The target was a nucleoside deaminase from Alphaproteobacteria.

Target sequence: MSTHDAELLRRTFAVARDAARAGNLPFGAVLADRAGTVLLEAGNISGQTGDWTDHAELCLVRKAFQELGAERLAGTTLYSSAEPCAMCAGAIAWAGIRRLVYAMGGEGLYDIVGRGEDVPGLYLPCRAVLATANRPVAVTGPMLEDEAAALYRGLARWGM

Starting binder sequence: SIPAILRTLRKIAYYQRKLRRLARELRAAEAEPPSGDNESRQVKIQMRMILARHVIKILRHELARLIKRALENGD

The two are predicted to dock like this:
Amino acid sequence: MSTHDAELLRRTFAVARDAARAGNLPFGAVLADRAGTVLLEAGNISGQTGDWTDHAELCLVRKAFQELGAERLAGTTLYSSAEPCAMCAGAIAWAGIRRLVYAMGGEGLYDIVGRGEDVPGLYLPCRAVLATANRPVAVTGPMLEDEAAALYRGLARWGM
Amino acid sequence: SIPAILRTLRKIAYYQRKLRRLARELRAAEAEPPSGDNESRQVKIQMRMILARHVIKILRHELARLIKRALENGD
């Protein structure tokens, strides 16, 4: 556990709020170096693009390749407001990012939103995906779930 | 194609009805006395409304693309 983890997860909540205000799903992600310096951030943009795959984490990984290049991804940590789905976990592993921290766990989220066919879903836990990676990814989470739940309560009032 | 446009419109209508149902459920929950269980239920309903609105947004992107393609093929 890093001394920066809670602060950076709270940053992902701000990114998630911004995504929701822009008409997207309320998910945010932040990439930081070992010192806790924010390098990049991304929110869900699927409401803007019409692309179900435009998750916060996937968008962040793609942005990191474009703006920082693969060499700089070593030593970074990806912070997410929610447990990455299997698609995003794969992207994190492919990127060479070695540490993942997430706030709301997948089971808690799915208890709220359901597992129906309304929204595409992959329910394999991110740890199961990352355990198969040929480069280890350290995982911390869930963490700050009460604050993540408060985020969703606030967003519901805005969704009116 | 016109069949794809009609299917997409039907899906949008389905989620619009789901939103109206969820809105009624939310109002009913809000009328009850406050409790921890009731607050949790309200959050679940609200998040499901956010998801339904989002599905409608995705379907509207698909509809716009289908209409654009139909107009181009009319040339």
């Amino acid at each position: 556990m890093s001394t920066h983890d809670a602060e950076l997860l709270r940053r992902t909540f701000a990114v998630a709020r911004d995504a929701a205000r822009a008409g997207n799903l309320p998910f945010g992600a932040v990439l930081a170096d070992r010192a806790g310096t924010v390098l990049l951030e991304a929110g869900n943009i699927s409401g803007q693009t019409g692309d179900w795959t435009d998750h916060a984490e996937l968008c962040l990984v793609r942005k990191a390749f474009q703006e920082l290049g693969a060499e700089r991804l070593a030593g970074t940590t990806l912070y997410s407001s929610a447990e990455p789905c299997a698609m995003c976990a794969g992207a994190i592993a492919w990127a060479g990012i070695r540490r993942l921290v997430y706030a709301m766990g997948g089971e808690g989220l799915y208890d709220i939103v359901g597992r129906g066919e309304d929204v595409p879903g992959l329910y394999l836990p991110c740890r199961a995906v990352l355990a198969t990676a040929n480069r280890p990814v350290a995982v911390t989470g869930p963490m700050l779930e009460d604050e993540a739940a408060a985020l969703y309560r606030g967003l519901a009032r805005w969704g009116m | 194609s016109i069949p794809a446009i009609l299917r997409t419109l039907r899906k949008i209508a389905y989620y619009q009805r789901k939103l109206r149902r969820l809105a009624r459920e939310l109002r009913a929950a809000e009328a009850e006395p406050p409790s921890g269980d009731n607050e949790s239920r309200q959050v679940k309903i609200q998040m499901r409304m956010i998801l339904a609105r989002h599905v409608i947004k995705i379907l509207r992107h698909e509809l716009a693309r289908l209409i654009k393609r139909a107009l181009e093929n009319g040339d």

All structures and binding effects described here were predicted by computer, not measured in a lab.

## Variant 1: M47->N, R48->Q, I58->E

All three mutations fell on the binder's second helix. M47 lay against the target's I112, V113 and Y152, R48 hydrogen-bonded to the backbone of I112, and I58 rested on the target's S46, G50 and W52.

With these mutations, predicted binding weakened sharply, and the model could not place the binder reliably. Making two greasy contact residues polar was a plausible cause, though no single mutation could be blamed. The starting design remained the baseline.

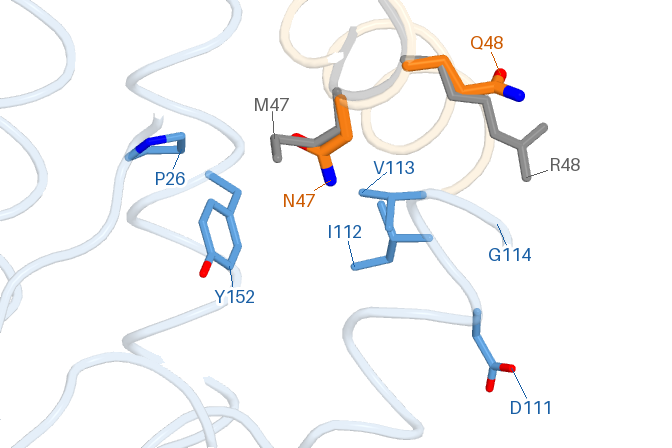
M47->N and R48->Q laid onto the starting pose near the target's I112, V113 and Y152, with old side chains gray, new ones orange and target residues blue. Throughout, dashed lines are the polar contacts of just the one model drawn; a bond that most other predictions lack is treated as absent in the text.

## Variant 2: V43->I, L51->I

On the same helix, V43 touched the target's R153, and L51 nestled against its L25, V113 and V119.

This form was predicted to grip the target about as tightly as the baseline and was not kept. I43 added the target's I112, while I51 only grazed L25 and V119. A small gain may have offset a small loss, or neither mattered much.

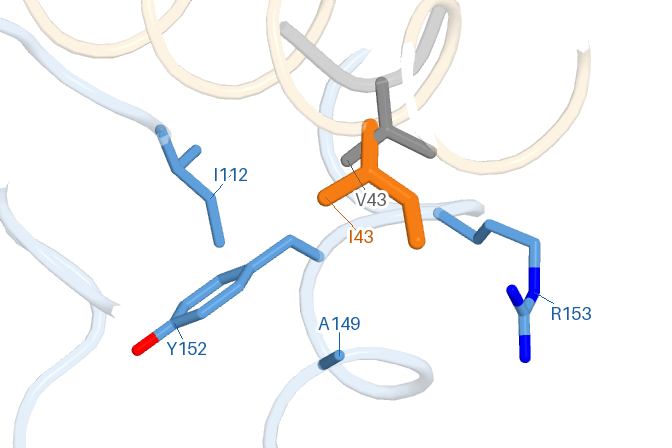
V43->I beside the target's I112 and R153.

## Variant 3: V55->A, K57->S

Further along helix 2, V55 leaned on the target's W52, and K57 on its G23.

In this model, the pair appeared to leave the binder worse at binding, so it was dropped. A55 lost its hold on the target, and S57 just brushed G23 and G47. The shorter side chains probably could not reach far enough.

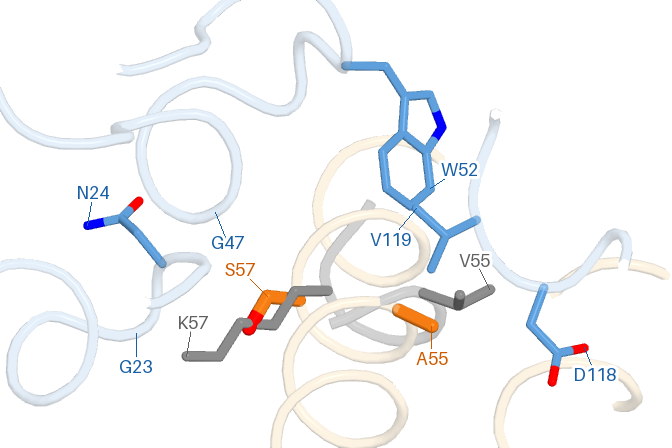
V55->A and K57->S near the target's G23, G47 and W52.

## Variant 4: M47->Q

This mutation put an amide in place of the methionine lying against the target's I112, V113 and Y152.

With M47->Q, predicted binding weakened, and methionine stayed. Q47 kept I112 and hydrogen-bonded to the backbone of Y152 but lost V113. The binder's K44, R48 and K57 also lost contacts. A new hydrogen bond apparently could not pay for putting a polar group in this hydrophobic patch.

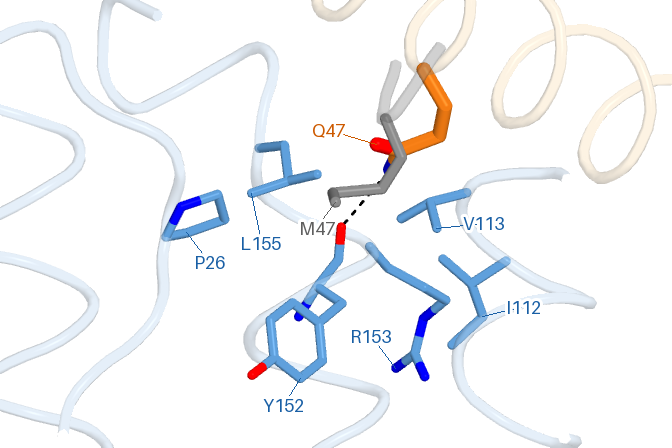
M47->Q among the target's I112, V113 and Y152.

## Variant 5: Q46->R

One position earlier on helix 2, Q46 rested on the target's A156.

The Q46->R form was predicted to grip just as tightly, leaving the baseline unchanged. R46 touched the same alanine, which offered its charge no partner. The binder's R48 lost its hydrogen bond to the target's I112 at no evident cost.

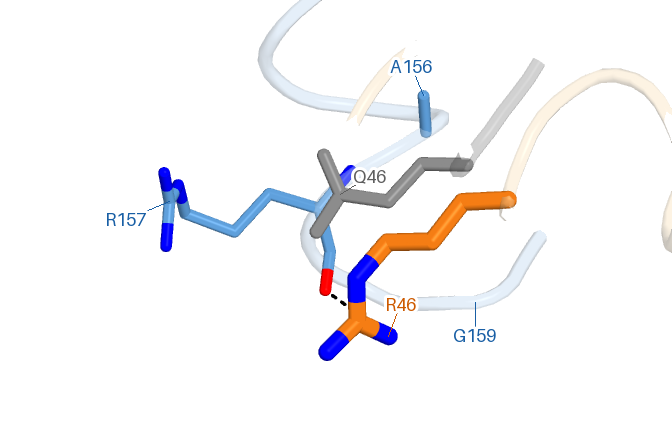
Q46->R near the target's A156 and R157.

## Variant 6: R48->Y, I58->N

In the baseline, R48 bonded to the backbone of the target's I112, and I58 covered the target's S46, G50 and W52.

In this model, the mutations appeared to leave the binder far worse at binding, with no trustworthy placement, and were discarded. Since R48's bond had just seemed dispensable, suspicion fell on a polar residue at 58, as in variant 1. Both variants also changed R48, however, so the cause remained uncertain.

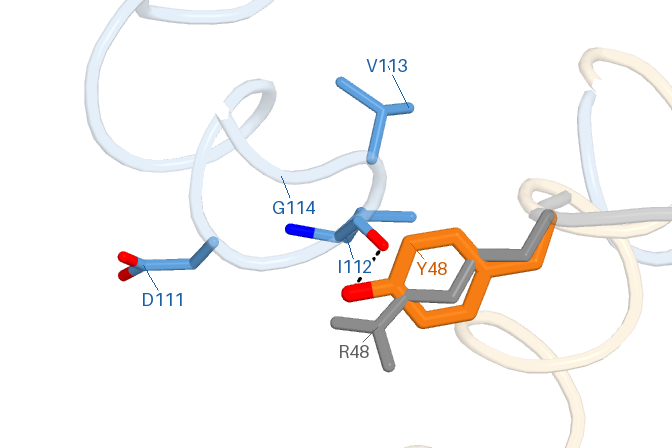
R48->Y near the target's D111, I112 and V113.

## Variant 7: H54->Y

H54, on helix 2, sat among the target's N24, L25, S46 and W52 and hydrogen-bonded to S46.

With H54->Y, computed binding weakened, so histidine stayed. Y54 kept the hydrogen bond and reached the target's G47 and V119, but lost N24, while the binder's V55 came off W52. The larger ring may have crowded a site that suited histidine.

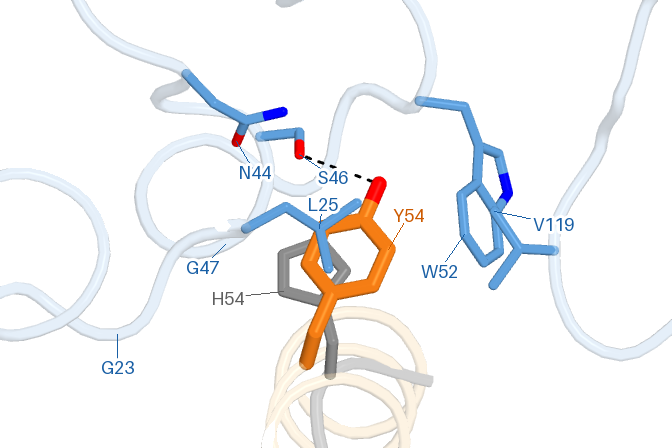
H54->Y among the target's L25, S46, W52 and V119.

## Variant 8: M47->Y

Here an aromatic ring replaced the flexible methionine that touched the target's I112, V113 and Y152.

The M47->Y form was predicted to grip more tightly and became the baseline. Y47 settled against the target's P26 and V113, and the binder's K44 gained contact with V113 and a hydrogen bond to the backbone of D111. R48, L51 and K57 on the binder each gave up a contact. A broad, rigid ring likely filled this hydrophobic patch better.

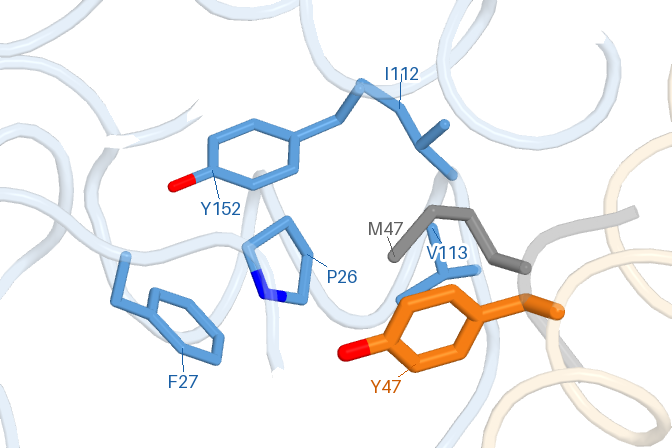
M47->Y near the target's P26, V113 and Y152.

## Variant 9: Y15->F, Q46->R

Y15, on helix 1, touched and hydrogen-bonded to the target's D118. Q46, on helix 2, still rested on the target's A156.

In this model, the pair appeared to leave the binder better at binding, and both were carried forward. F15 stayed against D118 without the hydrogen bond, and R46 stayed on A156. The binder's Y47 gained the target's Y152 and A156, including a hydrogen bond to the Y152 backbone, while K44 lost contacts. Better seating of Y47 might explain the gain. Q46->R had been neutral on an earlier baseline, but Y15->F was not tried alone, so the credit was unclear.

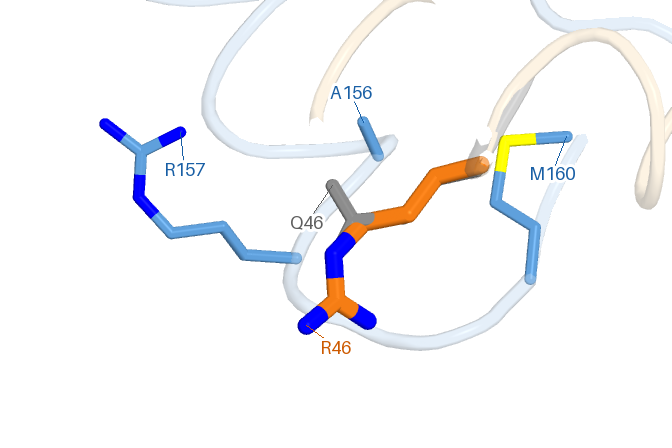
Q46->R near the target's A156, R157 and M160.

## Variant 10: L19->I, V43->I, Y47->W

L19, on helix 1, had no lasting contact with the target. V43 by now only skimmed the target's I112 and A156, while Y47 touched its V113, Y152 and A156 and bonded to the Y152 backbone.

With these mutations, predicted binding improved, and all three entered the baseline. W47 kept tyrosine's contacts and added the target's P26 and M160. I43 met the target's R153, and I19 stayed off the interface. Tryptophan's wider ring seemed the likeliest contributor, although it was not isolated.

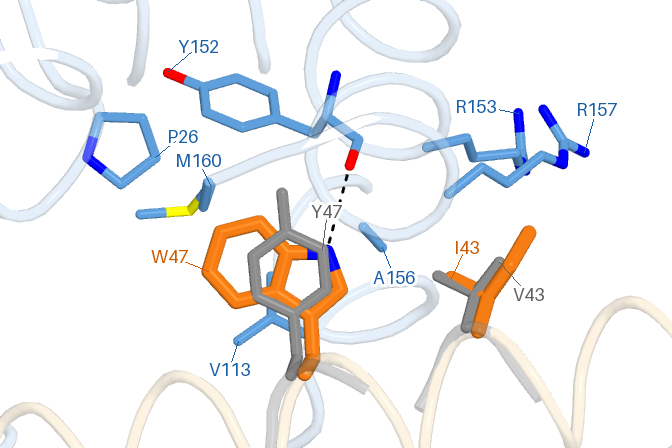
Y47->W and V43->I near the target's P26, V113, Y152, R153 and M160.

## Variant 11: I50->E, K57->H

On helix 2, I50 lay against the target's M160, and K57 now hydrogen-bonded to the backbone of the target's G23.

This form was predicted to grip far less tightly and was set aside. E50 still touched M160, but H57 made no consistent contact. The cost of burying a charge beside methionine may have added to the loss of the hydrogen bond.

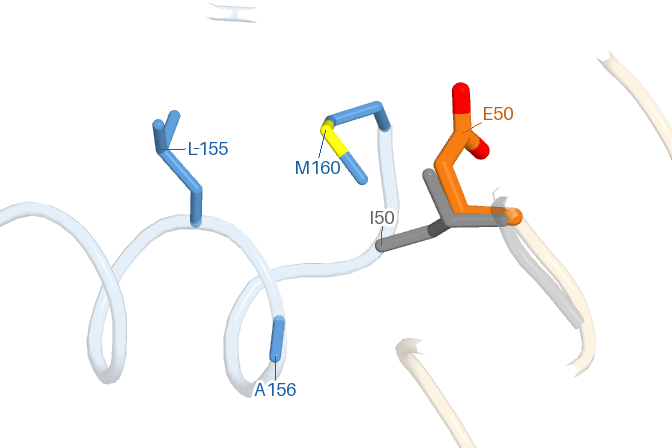
I50->E near the target's L155, A156 and M160.

## Variant 12: I43->M, I50->Y

Both isoleucines sat on helix 2, I43 against the target's R153 and I50 against its M160.

In this model, the pair appeared to leave the binder worse at binding and was not adopted. M43 added the target's I112, while Y50 left M160 for P26 and a hydrogen bond to the N24 backbone. The binder's E39 lost its salt bridge to the target's R157. The bulkier residues may have shifted the helix unfavorably.

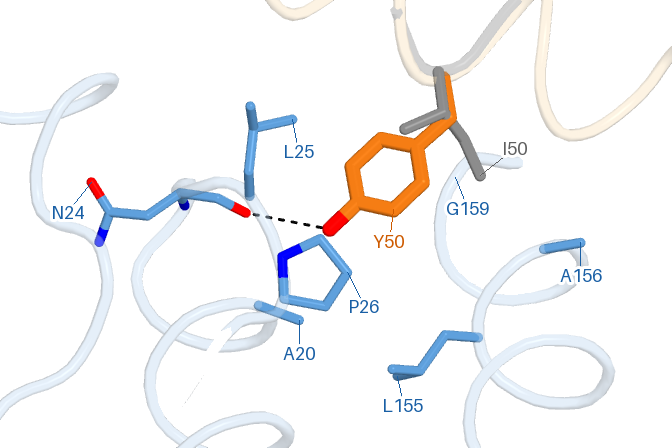
I50->Y near the target's N24, P26 and L155.

## Variant 13: W47->F

W47 spanned the target's P26, V113, Y152, A156 and M160 and hydrogen-bonded to the Y152 backbone.

With W47->F, predicted binding weakened, so tryptophan stayed. F47 held V113, Y152 and A156 but lost P26, M160 and the hydrogen bond. Being aromatic was apparently only part of the job, with tryptophan's size and ring NH both likely helping.

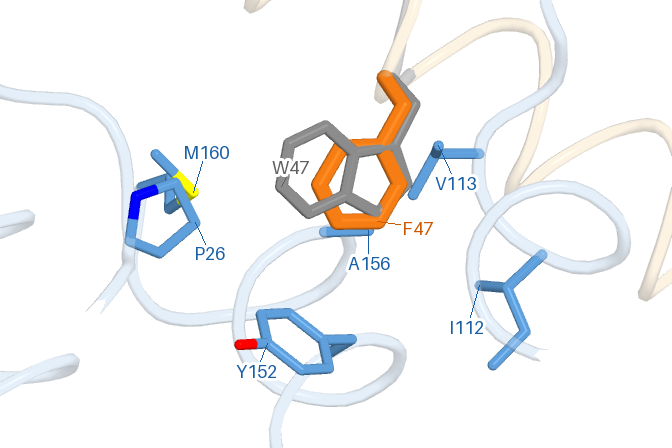
W47->F among the target's P26, V113, Y152, A156 and M160.

## Variant 14: F15->D

Back on helix 1, F15 leaned against the target's D118.

The F15->D form was predicted to grip about as tightly, and the baseline kept phenylalanine. D15 made no stable contact, and the binder's K18 and V55 stopped packing against D118, but its R48 formed a salt bridge there. Either that bridge compensated or position 15 contributed little.

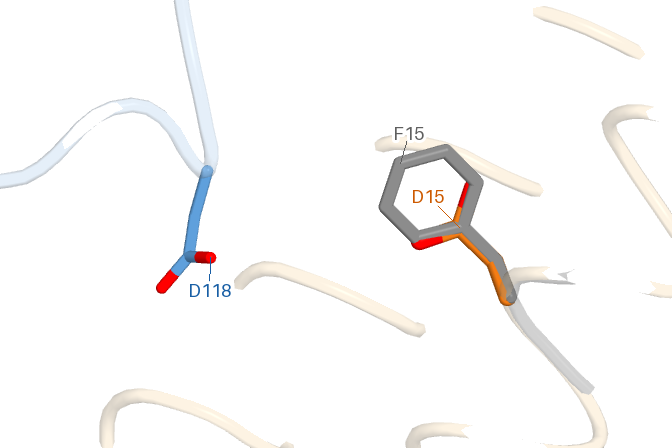
F15->D near the target's D118.

## Variant 15: K18->T, E39->I, H54->Q

K18, on helix 1, formed a salt bridge with the target's D118, and E39, on helix 2, formed one with its R157. H54 touched the target's N24, L25, S46 and W52, hydrogen-bonding to S46.

In this model, the trio appeared to leave the binder worse at binding and was dropped. T18 lost contact and I39 only brushed R157, whereas Q54 preserved most of histidine's interactions, including the hydrogen bond. The missing salt bridges were a reasonable explanation, though Q54 could not be cleared.

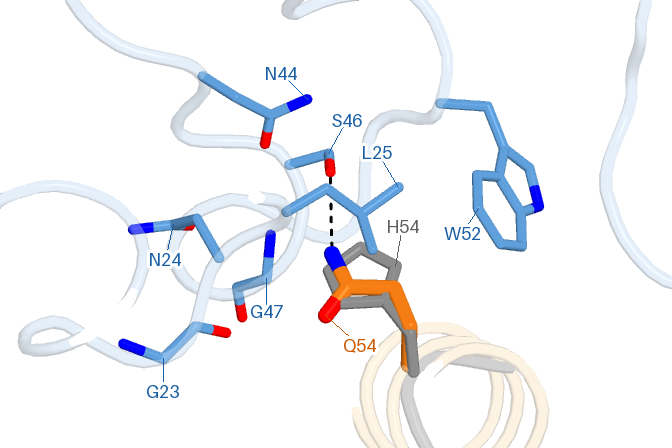
H54->Q among the target's N24, L25, S46 and W52.

## Variant 16: K18->L, W47->Y, V55->M

K18 paired with the target's D118, W47 stretched across the target's patch from P26 to M160, and V55 touched the target's W52 and D118.

With these mutations, modelled binding weakened, and the baseline stood. L18 touched D118 but could not form a salt bridge. Y47 kept the bond to the target's Y152 yet lost P26 and M160, and M55 reached the target's W52, V119 and P120. The result fit a preference for tryptophan at 47 without proving it.

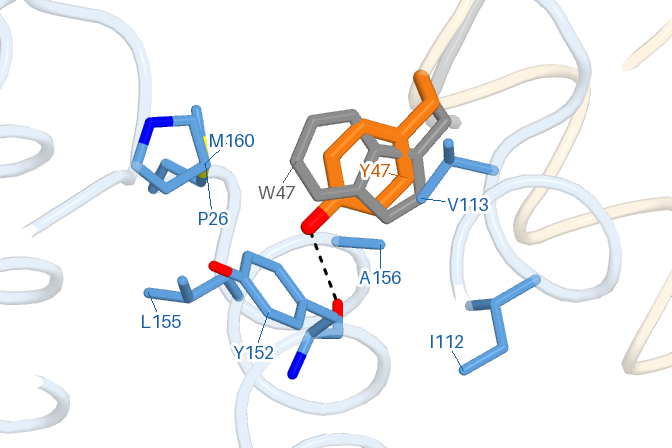
W47->Y among the target's P26, V113, Y152 and M160.

## Variant 17: I58->L

This mutation swapped isoleucine for its isomer where helix 2 met the target's S46, G50 and W52.

The I58->L form was predicted to grip just as tightly and was not carried forward. L58 kept G50 and W52 and traded S46 for D51, while the binder's H61 lost a hydrogen bond to the target's Q48. The site seemed to tolerate a new shape of similar size and greasiness.

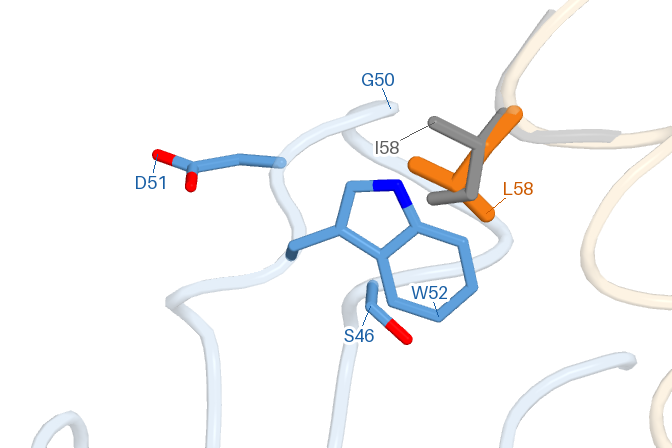
I58->L beside the target's S46, G50, D51 and W52.

## Variant 18: K44->A, L51->K

On helix 2, K44 only grazed the target's D111 and I112, and L51 touched its V119.

In this model, the pair appeared to leave the binder no better or worse at binding, so the baseline stayed. A44 skimmed I112, while K51 kept V119 and hydrogen-bonded to the backbone of the target's V113. The binder's K18 and R48 gained salt bridges to the target's E117. Lysine's long hydrocarbon stem probably stood in for leucine.

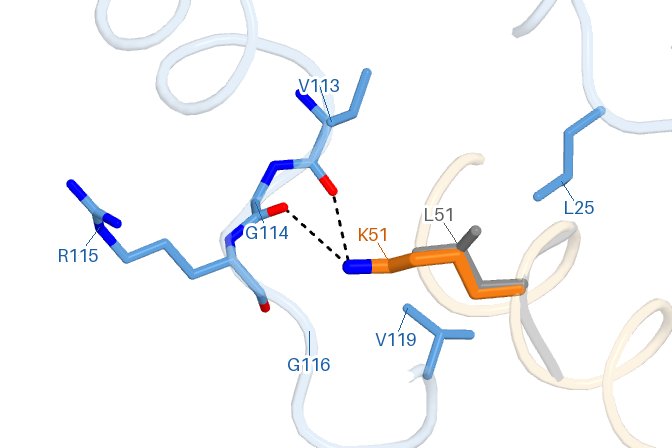
L51->K near the target's L25, V113 and V119.

## Variant 19: K18->H, K57->L, I58->F

K18 formed its salt bridge with the target's D118, K57 bonded to the backbone of the target's G23, and I58 covered the target's S46, G50 and W52.

With these mutations, predicted binding weakened, and none was kept. H18 scarcely reached D118, L57 moved to the target's G47, and F58 lost S46. The binder's H61 also lost its bond to the target's Q48. Losing the lysines' polar contacts, crowding by phenylalanine, or both could have been responsible.

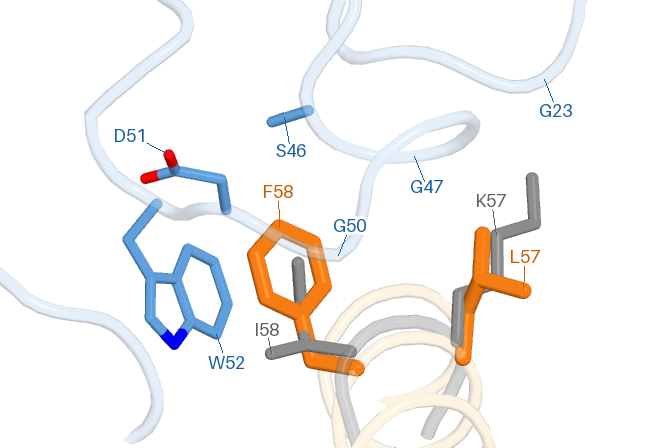
I58->F and K57->L near the target's G23, G47, G50 and W52.

## What this target wants

The best design was variant 10, which differed from the start by Y15->F, L19->I, V43->I, Q46->R and M47->W. It had a confidently modelled interface and was predicted to bind far better than the starting design.

Final binder sequence: SIPAILRTLRKIAYFQRKIRRLARELRAAEAEPPSGDNESRQIKIRWRMILARHVIKILRHELARLIKRALENGD

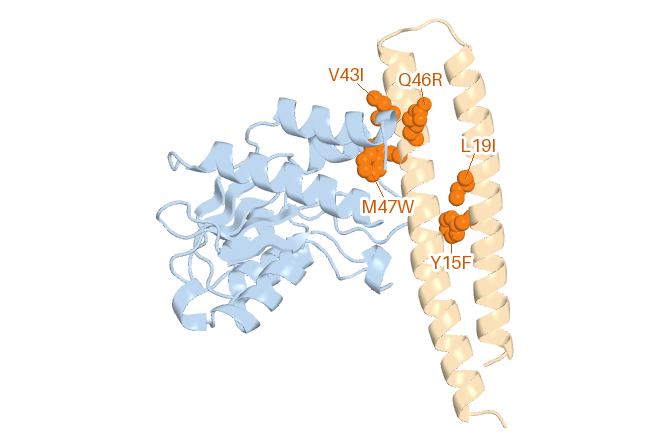
The final complex, with the target pale blue, the binder pale orange and the side chains that differ from the start as orange spheres.

The predictions favored a binder whose second helix carried most of the interface. The clearest preference was at binder position 47, for a large aromatic side chain that could cover the target's P26, V113, Y152, A156 and M160 and donate a hydrogen bond to the Y152 backbone. Tryptophan did all of this. On their own, tyrosine beat methionine, glutamine fell short of methionine, and phenylalanine fell short of tryptophan.

Along the same helix, the model preferred histidine to tyrosine at 54, by the target's S46 and W52. It also favored medium-sized hydrophobic residues at 50, 55 and 58, though mostly on evidence from combined mutations. Around this core, it favored keeping K18 and E39 opposite the target's D118 and R157, and K57 by the G23 backbone, but none was tested alone. The binder's H61 bonded to the backbone of the target's G47 and Q48 and was never varied. Positions 15, 43, 44, 46 and 51 looked more forgiving.

Above all, the predictions argued against acidic or small polar residues at the hydrophobic contacts. Every large drop in predicted binding included one at position 50 or 58, always alongside other mutations.